Reading a minibinder's interface, one variant at a time

The target is a protein from Tatumella annotated as nicotinic acetylcholine receptor subunit beta, and the sequence used here may be just one domain of it. Its site is mostly helical, with aliphatic and aromatic side chains lying among polar and charged ones.

Target sequence: MMEQHLEYSNAIAMLSREEAYSESFTTNERISERLERFRTGLVHIITEILPEHDTQKEYHWLSALLHLLEMTQIDLAKEIRRECEQ

The binder is a helical minibinder of 94 residues that meets the target mainly through its second and fourth helices.

Starting sequence: MSEIEEKYEEVRERLRDEDLSRSERIRLYSAHMLLGGFGGVIEDLEERGSERAGRLKERFLEDIEVVMDVERDSDEIIERFEEIKDEMIDIVRE

Backbone model:
Amino acid sequence: MMEQHLEYSNAIAMLSREEAYSESFTTNERISERLERFRTGLVHIITEILPEHDTQKEYHWLSALLHLLEMTQIDLAKEIRRECEQ
Amino acid sequence: MSEIEEKYEEVRERLRDEDLSRSERIRLYSAHMLLGGFGGVIEDLEERGSERAGRLKERFLEDIEVVMDVERDSDEIIERFEEIKDEMIDIVRE
């Protein structure tokens, strides 16, 4: 488990500022990248911020949100694959 | 600036409040992440030309307010965003 403490707002800021670096991506590539950065930030909060405090309610919420995000990524990958299989 | 970018910056500014409870802070962070992630996806789909994405954006912004309300049940919120996710994926098929 990573125990480094990083400010939550810094992880979130990465999602916004890196949008400019995806100008050459197709729409599907940009969508995939946005979701992966979201997942990375959420995992960071769950693993590094929550373990310092016993907050079962917040853990439940963030875990459910992470699960929703992971299902979204799976579904998106399936649709992208279908588009590529003409 | 788009409505999603405006809300994103609004939430970022609210996160500077030192008096937020832990629950309030986590809900605002969650809203911020959703605005950057799902919000970004919805805007990309709208830019591709989807009118469905434009209507989804309105629903998404309404449900973001629910995320930020700490008195709202988290299971209800997940249910709302499962529906948003399903619609996003349907739009990708377009």

All structures and binding outcomes here are computed predictions, not measurements. Mutations always refer to the binder, and each variant is made from and compared with the parent, the best design so far.

Binder S23, in helix 2, hydrogen-bonds to target E58. Does S23T undermine what the parent does well? Yes, predicted binding is weaker. Threonine keeps the hydrogen bond, so that contact does not explain the loss. Its extra methyl group may shift the helix, since binder Y29, L34 and F38 each lose a contact.

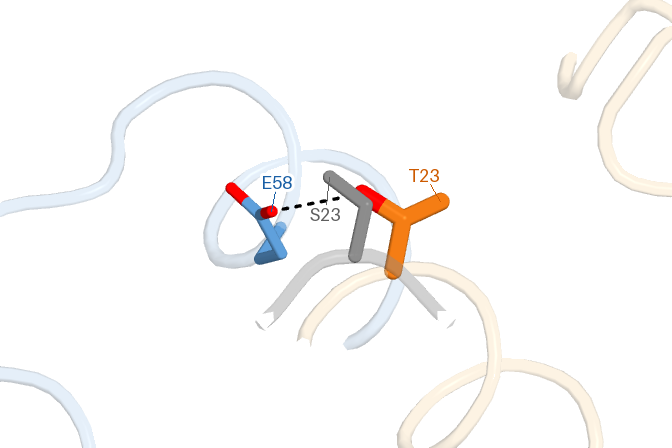
S23T beside target E58, with the old side chain gray, the new one orange and target residues blue. In every panel, a dashed line is a polar contact in that particular model; a bond that most other predictions lack is treated as absent in the text.

Binder F38, in helix 2, rests against target L35, F38 and T72. Does F38M compromise binding? Yes, the model expects it to. Methionine only grazes target L35 and T72 and loses target F38. A slim, flexible chain probably fills this space less well than a broad ring.

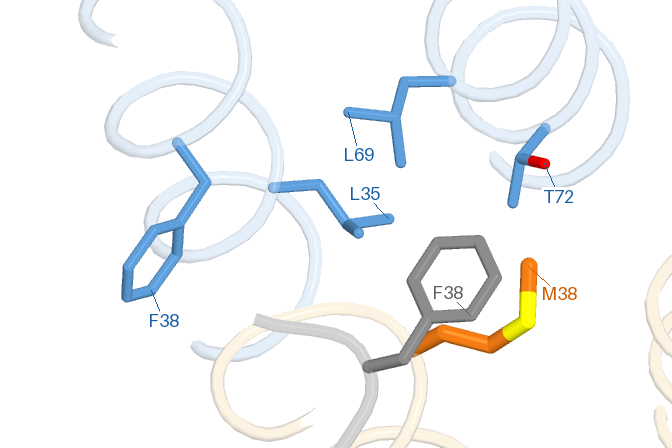
F38M with target L35, F38, L69 and T72.

Binder I89, in helix 4, lies against target D75 and L76. Is I89Y a neutral change? No, it is predicted to be severely detrimental. The model cannot place this variant reliably, so its contacts are unknown. The spot may need a compact nonpolar side chain, and tyrosine is larger and carries a hydroxyl.

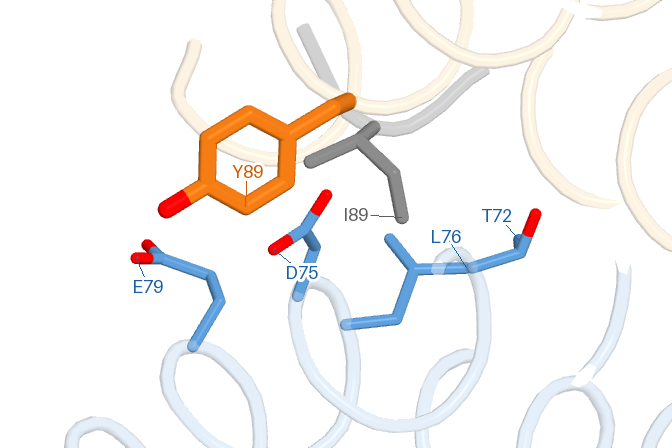
I89Y with target T72, D75, L76 and E79.

S23D replaces the serine that hydrogen-bonds to target E58. Does it make the binder stick better? No, modelled binding gets worse. The hydrogen bond disappears and a negative charge now sits close to the target's glutamate, so repulsion is a likely contributor.

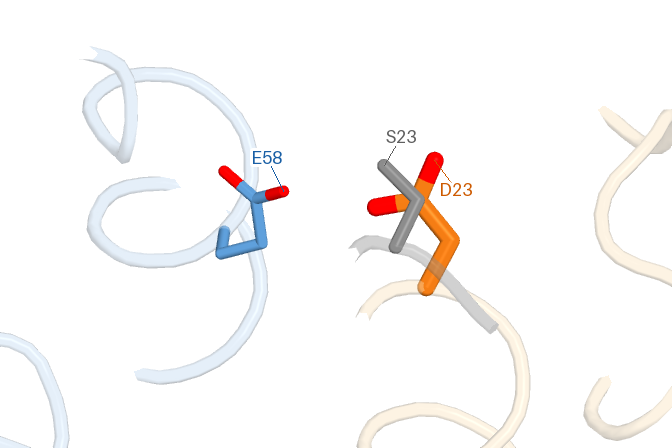
S23D beside target E58.

F38L changes the ring that touches target L35, F38 and T72. Does it leave the target more firmly bound? No, far less firmly in the prediction. Leucine touches only target F38, and the hydrogen bond from binder S23 to target E58 also goes. Taken with methionine, this suggests that hydrophobicity is not enough here without the ring's size and shape.

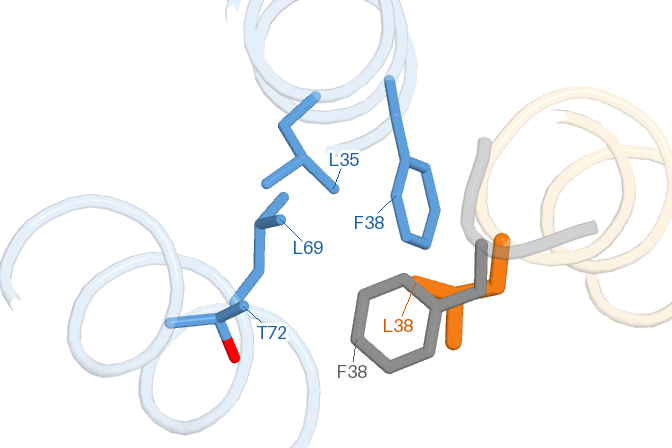
F38L with target L35, F38, L69 and T72.

Binder Y29 touches target Y8, binder F38 touches target L35, F38 and T72, and binder I89 touches target D75 and L76. After Y29Q/F38N/I89E, does the binder hold on more or less avidly? Much less avidly, the model suggests, and it finds no trustworthy arrangement of the complex. Polar side chains probably suit these largely nonpolar contacts poorly, and the new glutamate could repel target D75, but no single mutation can be blamed.

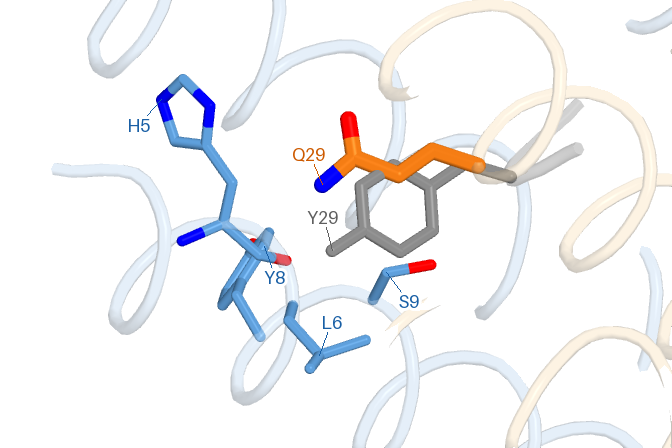
Y29Q with target H5, L6, Y8 and S9.

Binder D75, in helix 4, hydrogen-bonds to target H60. Does D75Y undermine the parent's grip? Yes, the predicted grip weakens. Tyrosine finds no lasting partner, so the lost hydrogen bond is the likely cost. New salt bridges from binder E47 and R48 to target R30 and E83, respectively, apparently do not make up for it.

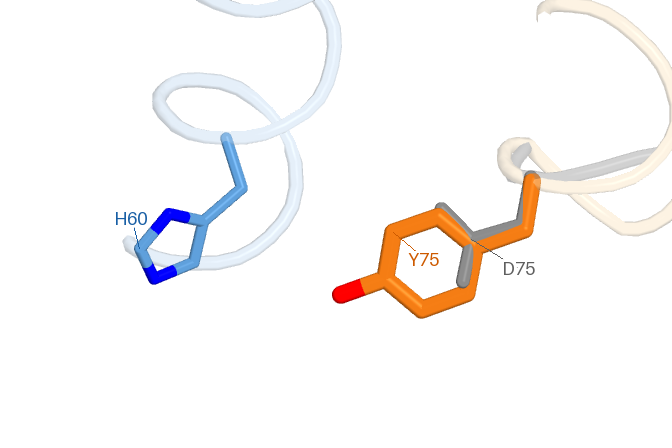
D75Y beside target H60.

Binder I78, in helix 4, nestles against target W61, A64 and L65. Does I78F compromise binding? Yes, computed binding falls. Phenylalanine touches the same residues, but binder S23 loses its hydrogen bond to target E58. The larger ring may nudge the binder out of position in a space that isoleucine already fills.

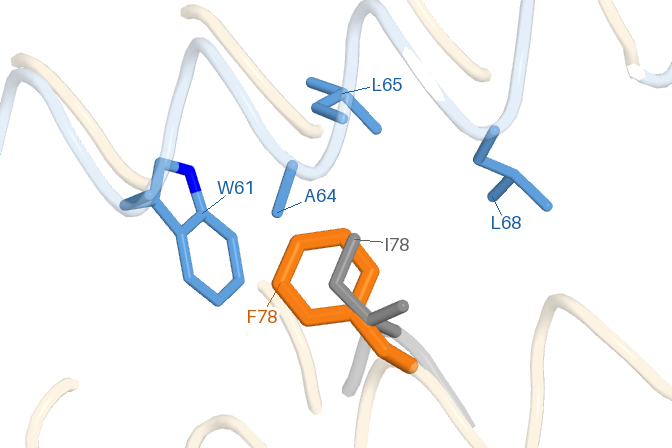
I78F with target W61, A64, L65 and L68.

S23R puts a positive side chain in place of the serine bonded to target E58. Is this change neutral? No, it is predicted to be detrimental. Arginine merely brushes target K57 and E58, forming no salt bridge. Since threonine and aspartate also fare worse, the position seems to favor serine's small size as well as its hydroxyl.

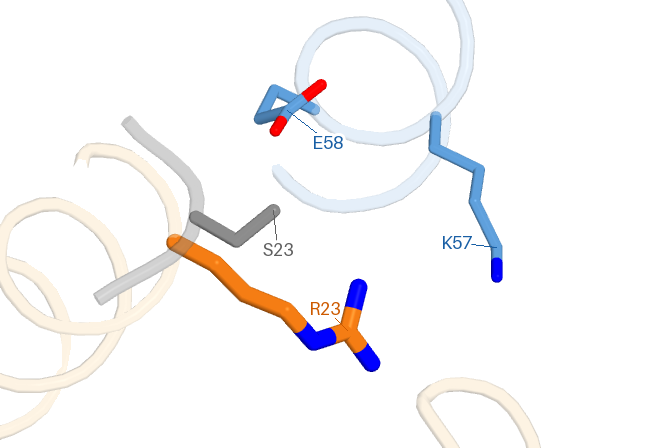
S23R with target K57 and E58.

Binder L34, in the middle of helix 2, contacts target F38 and L65. Does L34P help the binder stick? No, predicted binding is far worse. Proline keeps target F38 but loses L65, and binder F38 loses target T72. Lacking a backbone NH, proline probably distorts the helix that carries much of the interface.

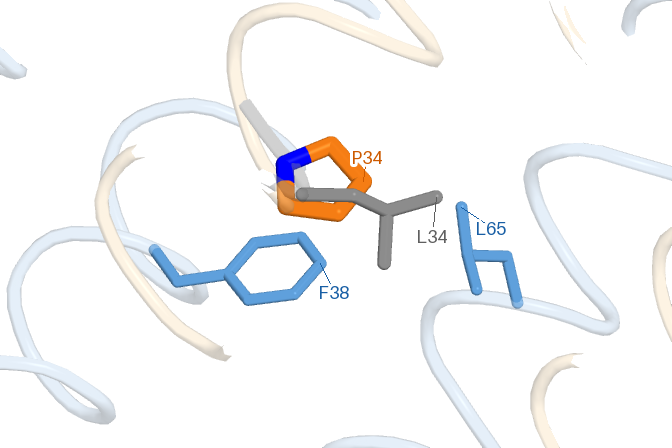
L34P with target F38 and L65.

Binder Y8, in helix 1, leans on target S16. Does Y8N leave the target more firmly bound? No, about as firmly, by the model's estimate. Asparagine makes no stable contact, while binder R12 and L15 now touch target I12. The tyrosine may contribute little, or its neighbors may compensate. The starting design remains the parent.

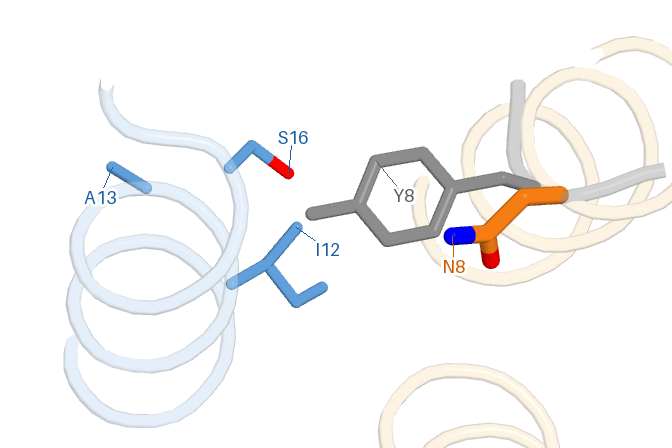
Y8N with target I12, A13 and S16.

Binder R22, at the start of helix 2, lies against target H53 and T55. After R22Y, is binding more or less avid? More avid, according to the prediction. Tyrosine keeps those partners and adds target M2, L50 and E58. Its ring probably covers this partly nonpolar patch better than a flexible, charged arginine does. This variant becomes the parent.

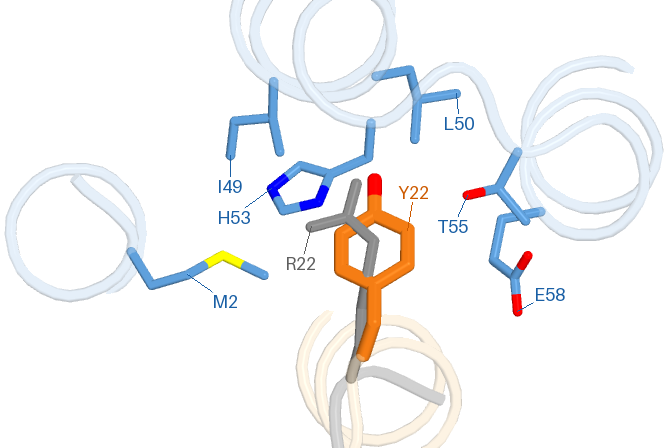
R22Y with target M2, I49, L50, H53, T55 and E58.

Binder I77, in helix 4, sits against target W61. Does I77D undermine what the parent has? Yes, predicted binding drops sharply. Aspartate still touches the tryptophan, but touching need not be favorable. Shielding a carboxylate from water beside an aromatic ring is likely costly, and isoleucine's nonpolar surface is gone.

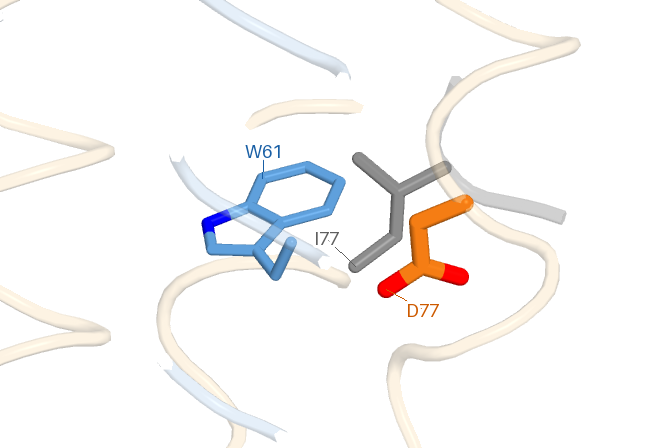
I77D beside target W61.

Binder M33, in helix 2, reaches target F38, G41, L42 and I45. Does M33L compromise binding? No, it is a predicted improvement. Leucine keeps target F38, G41 and L42 but loses I45, so the contacts alone do not explain the gain. A less flexible side chain may give up less freedom on binding. M33L joins R22Y in the parent.

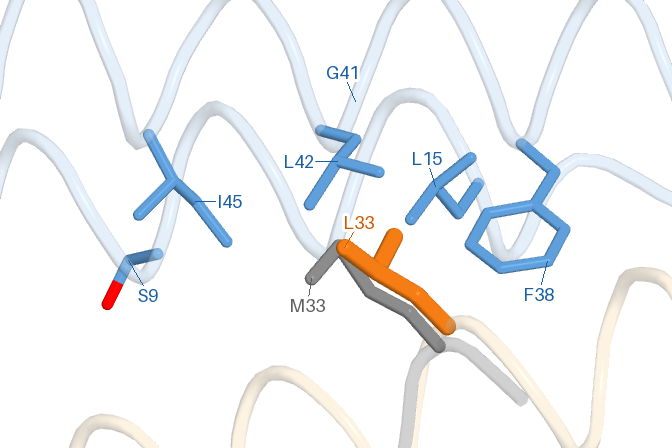
M33L with target S9, L15, F38, G41, L42 and I45.

Binder V92, near the end of helix 4, touches target L76. Is V92H a neutral change? Yes, it is neutral in the model. Histidine keeps that contact and adds a hydrogen bond to target N28. The bond may only repay the cost of pulling polar groups out of water. The parent stays as it is.

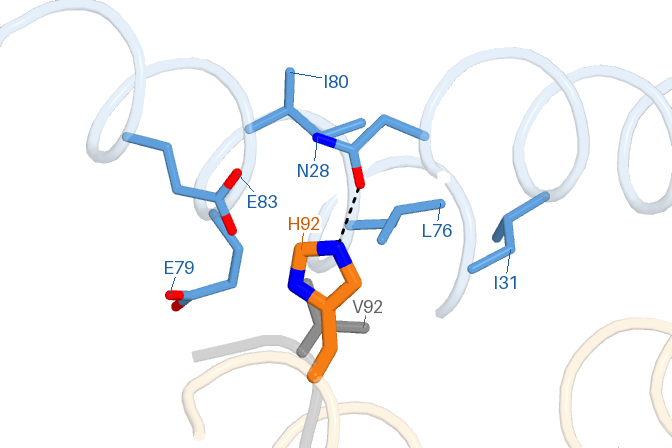
V92H with target N28, I31, L76, E79, I80 and E83.

In the current parent, binder Y22 touches target L50, H53 and E58, binder Y29 touches target Y8 and I45, and binder V92 touches target L76. Does Y22L/Y29L/V92H make the binder stick better? Yes, modelled binding improves. Binder L22 meets target P51 and E58, binder L29 keeps target I45, and binder H92 again bonds to target N28 while touching L76. Binder E18, R25 and I26 gain contacts with target H5, Y8 and L50, respectively, perhaps because the smaller leucines let this end settle closer. V92H alone is predicted to be neutral, which points toward the leucines or the combination, but neither leucine is tested separately. All three mutations are carried forward.

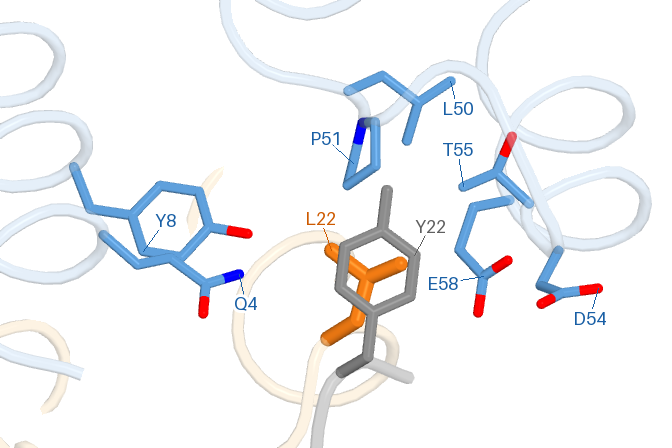
Y22L with target Q4, Y8, L50, P51, D54, T55 and E58.

Binder R93, at the end of helix 4, lies against target E79 and forms a salt bridge with it, but also sits near the positive target R82. Does R93K leave the target more firmly bound? No, just about as firmly, the model predicts. Lysine still touches target E79 but loses both the salt bridge and the close approach to R82, and these effects may cancel. The parent keeps its arginine.

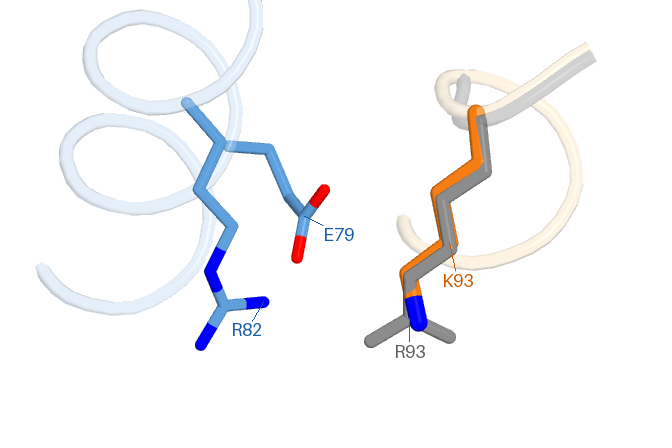
R93K with target E79 and R82.

The best design overall carries R22L/Y29L/M33L/V92H relative to the start. It is predicted to bind far better than the starting design, and its interface is modelled with confidence.

Final sequence: MSEIEEKYEEVRERLRDEDLSLSERIRLLSAHLLLGGFGGVIEDLEERGSERAGRLKERFLEDIEVVMDVERDSDEIIERFEEIKDEMIDIHRE

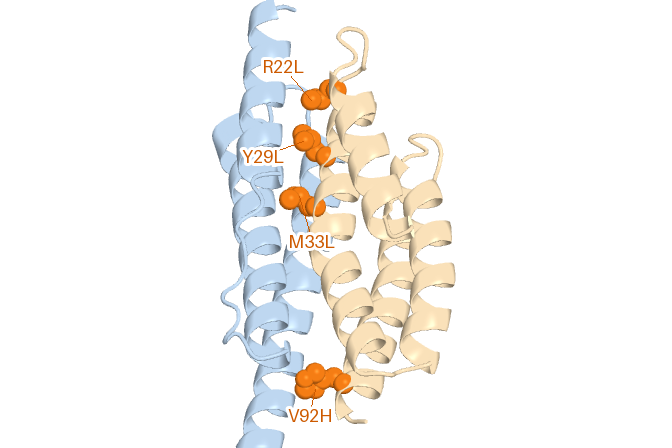
The final complex, with the target pale blue, the binder pale orange and side chains that differ from the start as orange spheres.

Against this target, the predictions favor well-fitted nonpolar side chains on binder helices 2 and 4. On helix 2, they favor leucine at 33 and 34 and phenylalanine at 38, gathered around target F38 and its neighbors. On helix 4, they favor isoleucine at 77 and 78 against target W61, and at 89 against target L76. Tyrosine is preferred to arginine at binder position 22, and leucines at 22 and 29 do better still, though they are tested only together and with V92H.

The polar contacts that appear worth keeping are binder S23 with target E58 and binder D75 with target H60. Binder positions 8, 92 and 93 tolerate the substitutions tried, with little predicted change. The predictions argue against proline within helix 2, a negative charge against target W61 or E58, larger side chains at binder positions 23, 75, 78 and 89, and giving up the ring at binder position 38.